The binder covered a mostly helical face of the Arm DNA-binding domain-containing protein from Shewanella algae, together with an adjoining strand. This surface mixed acidic and basic side chains with glutamines and small nonpolar patches. The binder was a 113-residue nanobody. All structures and binding effects described here were computed; none was measured.

Target sequence: MGVTIIGSLTVKEIEAKLRQSAVGRHADGDGLYLVRPKSGEPYWMQRYTYAGKRKEMTFAKYGDLKLADARLQAAEQMKQVRLGCNPIQVRQQVARSTYPSRYRAEPV

Starting nanobody: DVQLQASGGGSVQAGGSLRLSCVASQNILAFNSMGWYRQVPGSQRERVALIFGETTSYAGSVEGRFTISRDNAKNSIYLQMNNLKPEDSAVYYCRAIDLNGYWGQGTQVTVSS

Residues are numbered sequentially along each chain, without an antibody numbering scheme. Every swap was made in the binder, and each variant was compared with the reference, the best design up to that point, which at first was the starting nanobody.

The first variant, S33A/S57F, replaced a CDR1 serine that grazed target Q73 and a CDR2 serine that hydrogen-bonded to target D69. On introducing the pair, we saw far looser predicted binding. No reliable pose emerged. Both hydroxyls had gone, and phenylalanine could not donate a hydrogen bond to D69, but the two effects could not be separated.

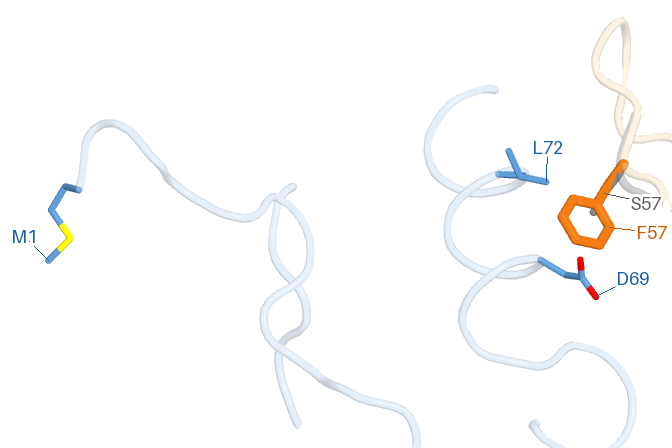
S57F beside target M1, D69 and L72, with the old side chain gray, the new one orange and target residues blue. Throughout, dashed lines are the polar contacts of just the one model drawn; the discussion ignores those that don't recur across predictions.

Q26W/N32M changed two CDR1 residues. Q26 had only brushed target Y99, whereas N32 lay against target F59 and R91 and hydrogen-bonded to F59, Q73 and R91. This binder was expected to bind about as avidly as the reference. W26 rested on target V94, A95 and T98, while M32 had no consistent partner. The pose moved, bringing binder F31 onto target R91 and V94 but costing contacts elsewhere in CDR1 and CDR2, so gains and losses may have cancelled.

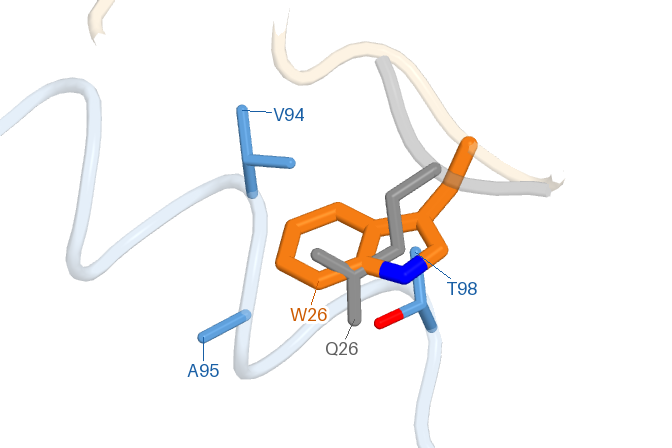
Q26W with target V94, A95 and T98, the old binder superimposed on the new pose.

D98S altered a CDR3 aspartate in faint contact with target F59 and A60. The variant probably bound about equally well, according to the model. Serine remained just as peripheral, also grazing target R91, which suggested that the acid contributed little in this pose.

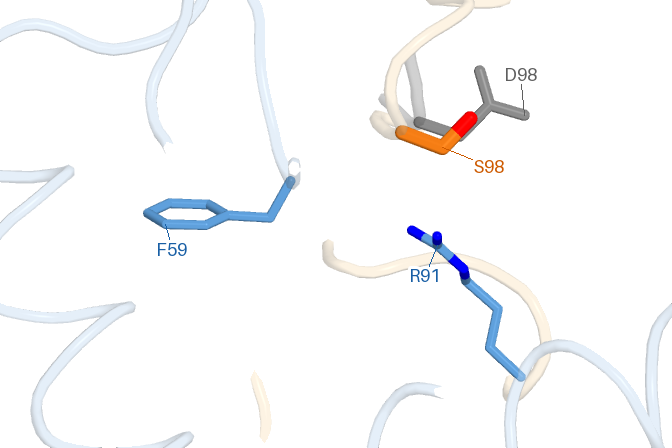
D98S near target F59 and R91.

L99N put an amide in place of the CDR3 leucine lying against target T58 and F59. On this prediction, the swap made no real difference to binding. Asparagine kept the T58 contact, and binder I97 settled against target A60, perhaps making up for the loss of F59.

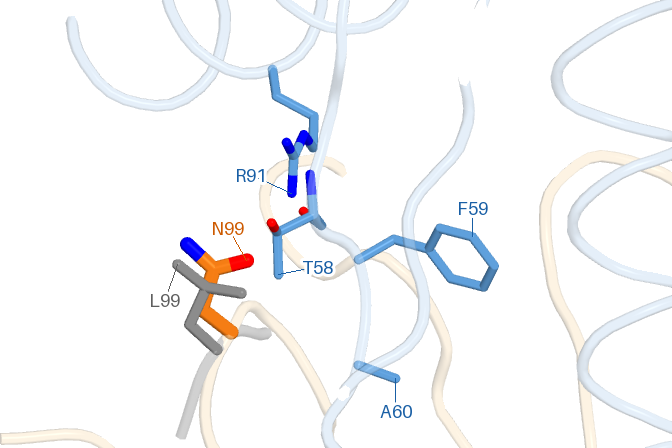
L99N with target T58, F59, A60 and R91.

F52L shrank the CDR2 side chain that rested on target L72 and Q73. For this variant, we expected binding on par with the reference's. Leucine reached the same residues, so an aliphatic group apparently covered this part of the helix as adequately as a ring.

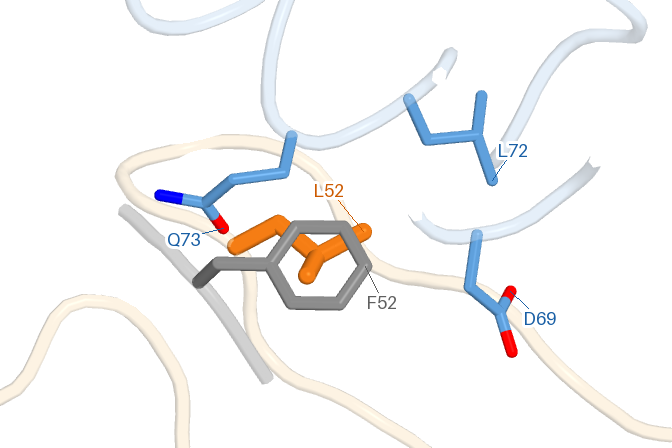
F52L beside target D69, L72 and Q73.

F52G/D98I removed that side chain from target L72 and Q73 altogether and replaced the aspartate at the edge of target F59 and A60. In terms of predicted binding, the variant was impaired. It could not be placed with confidence. Since leucine had been tolerated at 52, the loss of nonpolar bulk was a plausible cause, although I98 might equally have been responsible.

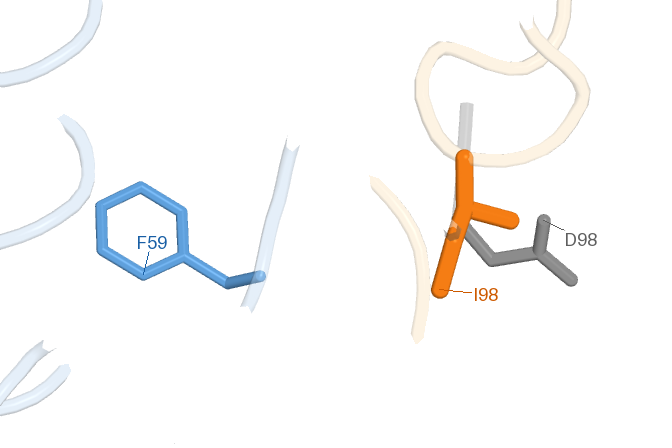
D98I near target F59, the variant superimposed on the earlier design's pose.

G101E added an acidic side chain to a CDR3 glycine that just reached target D64. With this swap introduced, the model showed much looser binding. It offered no dependable pose, but repulsion between glutamate and D64 was a reasonable explanation.

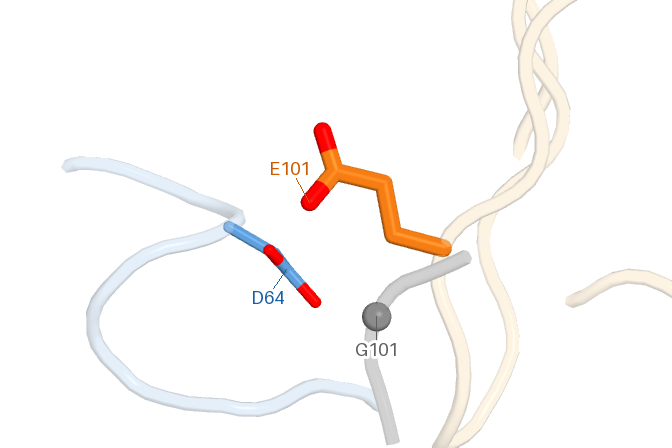
G101E and target D64.

N32M was next made alone, again removing the asparagine's polar links to target F59, Q73 and R91. This binder was predicted to bind more avidly than the reference, and took its place. Methionine itself scarcely met R91. Instead the pose shifted: binder F31 packed against target R91 and V94 and formed a backbone hydrogen bond to R91, while binder N27, A30 and F52 left target V94, A95 and L72, respectively. The benefit seemed to lie in this reseating of CDR1, and Q26W had presumably offset it in the earlier pair.

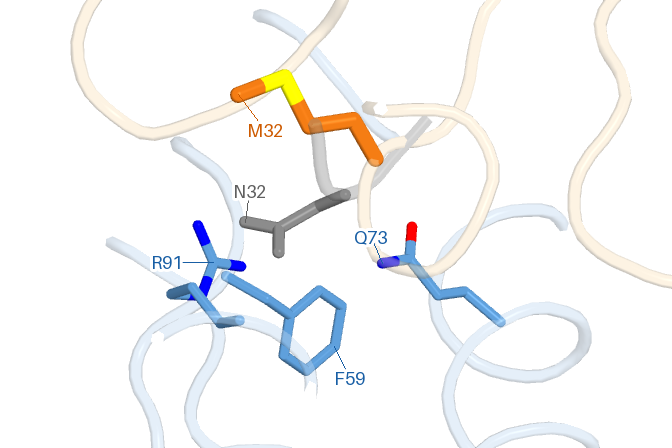
N32M with target F59, Q73 and R91.

L99N was then repeated on the new reference, where the leucine sat against target T58 and A60. The variant probably bound worse, by the model's account. Asparagine only skimmed target T58, F59, A60 and K61. The reseated binder appeared to depend more on nonpolar packing against this strand, so a swap tolerated in one pose was costly in another.

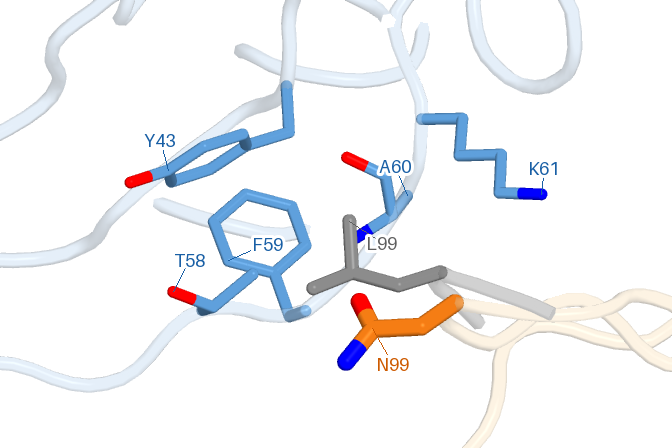
L99N among target Y43, T58, F59, A60 and K61.

G101S changed a glycine that by now had no persistent contact with the target. On this prediction, the swap made binding stronger, and it was carried forward. Serine hydrogen-bonded to target D64, and binder D98 gained a salt bridge with target R91. A small, neutral donor probably suited the aspartate in a way that glutamate had not.

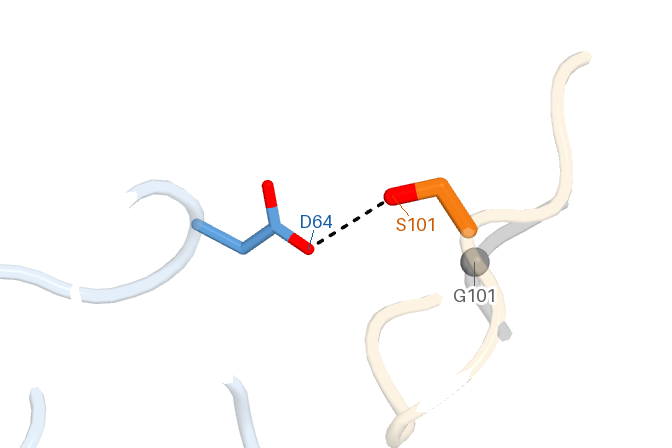
G101S and target D64.

S33R enlarged the CDR1 serine, which in this reference hydrogen-bonded to target Q73. We expected binding far weaker than the reference's. Arginine still bonded to Q73, packed against it and also reached the backbone of target D69. These contacts did not explain the loss; the long, charged side chain may have been hard to accommodate.

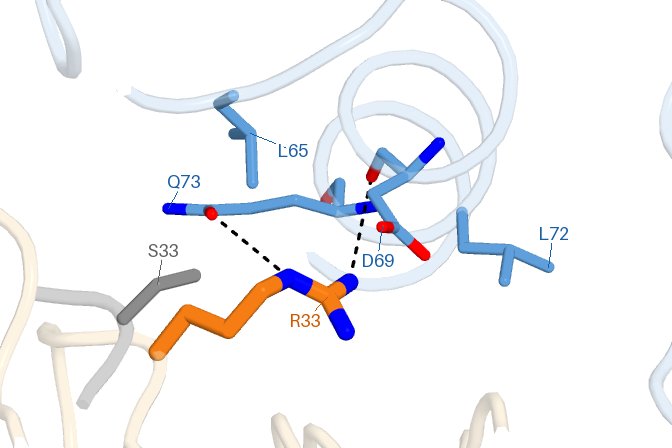
S33R with target L65, D69, L72 and Q73.

F31L/L50M replaced the CDR1 ring lying on target R91 and V94 and the CDR2 leucine lying on target D69. Computed binding was impaired. L31 contacted target V90, R91 and V94 and kept its backbone bond to R91, while M50 stayed on D69. Binder I97 moved against target D64, but binder S101 lost its hydrogen bond there. That loss or a subtler misfit could have mattered, and neither swap could be singled out.

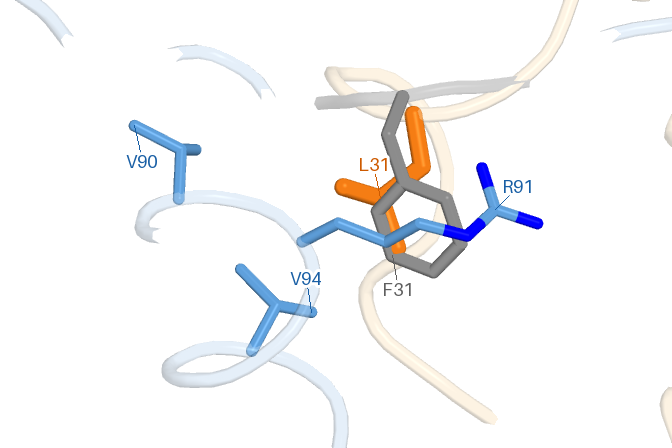
F31L beside target V90, R91 and V94.

A30R/R95H changed a CDR1 alanine at the fringe of target Q80 and V90, along with the CDR3 arginine that packed against target D64 and formed a salt bridge with it. When we introduced both, modelled binding became far looser. R30 made a backbone hydrogen bond to Q80 and binder F31 gained target V90, but H95 hardly reached D64. Histidine is shorter and mostly uncharged, so the broken salt bridge was the likelier cause, though it was not tested alone.

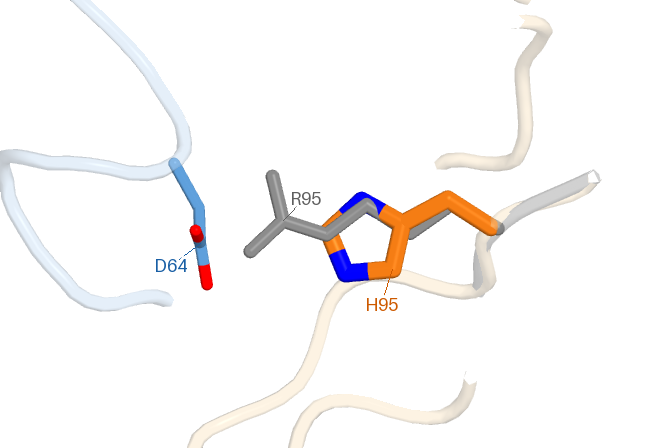
R95H and target D64, the old binder superimposed on the new pose.

F31D/T55F took the ring away from target R91 and V94 and put one in CDR2, where threonine had rested on target L72. The binder was expected to bind less avidly than the reference. D31 hydrogen-bonded to R91 without packing against it or V94, and F55 spread over target V3, L72 and E76. The pose changed, and binder Q26 left target T98. Lost nonpolar cover at 31 may have outweighed the gain at 55, or the new ring may itself have fitted poorly.

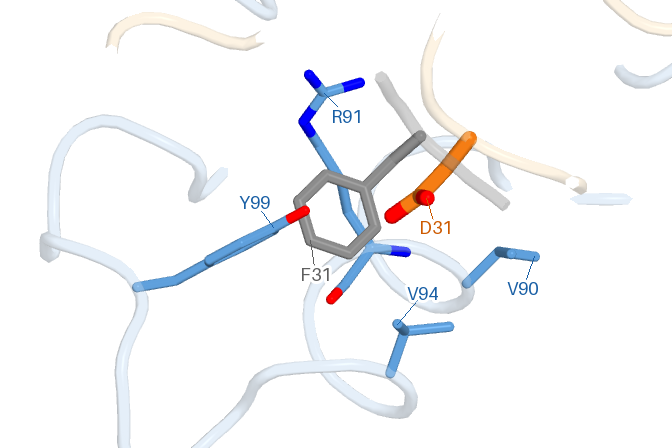
F31D with target V90, R91, V94 and Y99.

S57I replaced only the serine hydrogen-bonded to target D69. The prediction was that this variant probably bound much worse. Isoleucine made glancing contact with D69 and target L72. As the pose shifted, binder Q26 lost target T98 and binder F31 slid from target R91 and V94 to V90. New contacts of binder D1 with the target V94 backbone and binder L99 with target Y43 apparently did not compensate. As with the earlier phenylalanine, a nonpolar group seemed ill suited to facing this carboxylate.

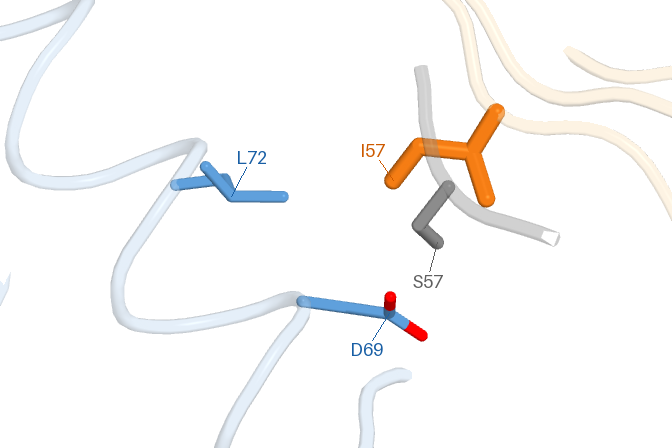
S57I beside target D69 and L72.

S101D exchanged the hydroxyl bonded to target D64 for an acid. On this prediction, the swap made binding weaker. The aspartates lay close together and the pose moved, supporting the charge repulsion inferred for glutamate at this position.

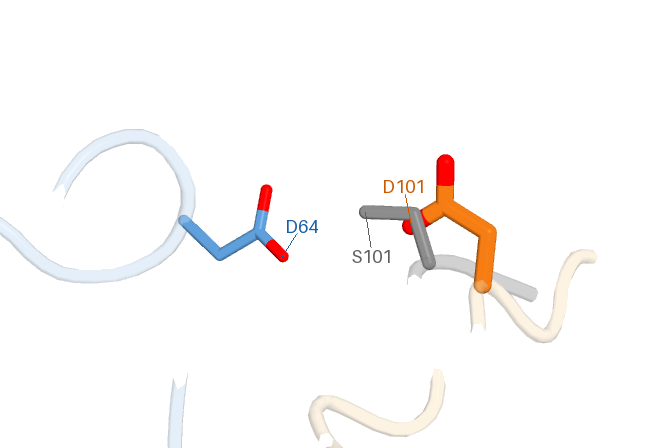
S101D and target D64.

G53L/L99M changed a CDR2 glycine that grazed target E76 and the CDR3 leucine on target T58 and A60. We expected binding stronger than the reference's, and both swaps were kept. L53 packed against target E76 and Q80, while M99 retained the leucine's partners and extended to target Y43. In the adjusted pose, binder T55 hydrogen-bonded to E76, although binder D98 and S101 lost their links to target R91 and D64. Broader packing probably outweighed these losses, but the credit could not be divided between the swaps.

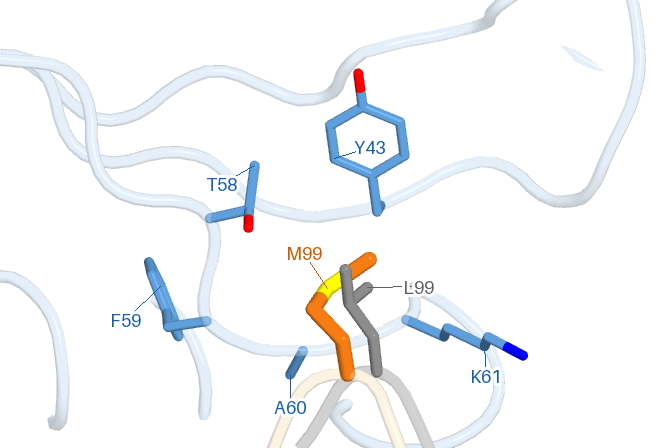
L99M among target Y43, T58, F59, A60 and K61.

S57N placed an amide where serine still hydrogen-bonded to target D69. Predicted binding was essentially unchanged, and the reference was retained. Asparagine preserved the bond and also rested on target L72. Set against isoleucine and phenylalanine, this suggested that the position needed a hydrogen-bond donor, which did not have to be serine.

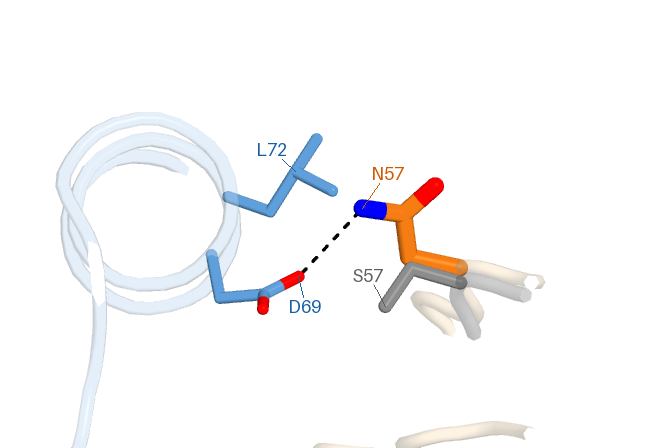
S57N beside target D69 and L72.

The best design overall carried N32M/G53L/L99M/G101S. It was predicted to bind far better than the starting nanobody, with a confidently modelled interface.

Final nanobody: DVQLQASGGGSVQAGGSLRLSCVASQNILAFMSMGWYRQVPGSQRERVALIFLETTSYAGSVEGRFTISRDNAKNSIYLQMNNLKPEDSAVYYCRAIDMNSYWGQGTQVTVSS

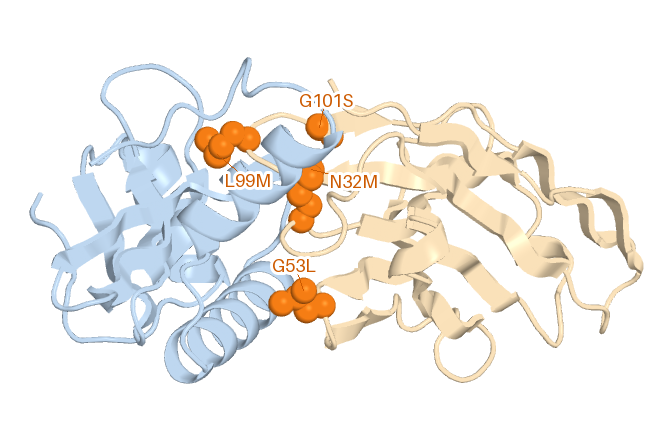
The final complex, with the target pale blue, the binder pale orange and the side chains that differ from the start as orange spheres.

Taken together, the predictions favored positive or neutral polar partners for the target's aspartates. Target D69 paired with binder R47 and a donor at 57, either serine or asparagine, with binder L50 alongside. Target D64 paired with binder R95, and serine was the preferred residue at nearby position 101, although its hydrogen bond did not persist. Binder S33 and T55 supplied small polar partners for target Q73 and E76.

Around these bonds, the predictions favored nonpolar packing: binder F31 on target V90 and R91, F52 and L53 along the target helix from Q73 to Q80, I97 on target L65, and M99 across target Y43, T58 and A60. Methionine was preferred to asparagine at binder position 32, apparently for the pose it allowed. The changes to avoid were acids at 101, nonpolar residues at 57, arginine at 33 and, once CDR1 was reseated, asparagine at 99. On the less certain evidence of paired swaps, the predictions also argued against giving up R95, F31 or the bulk at 52.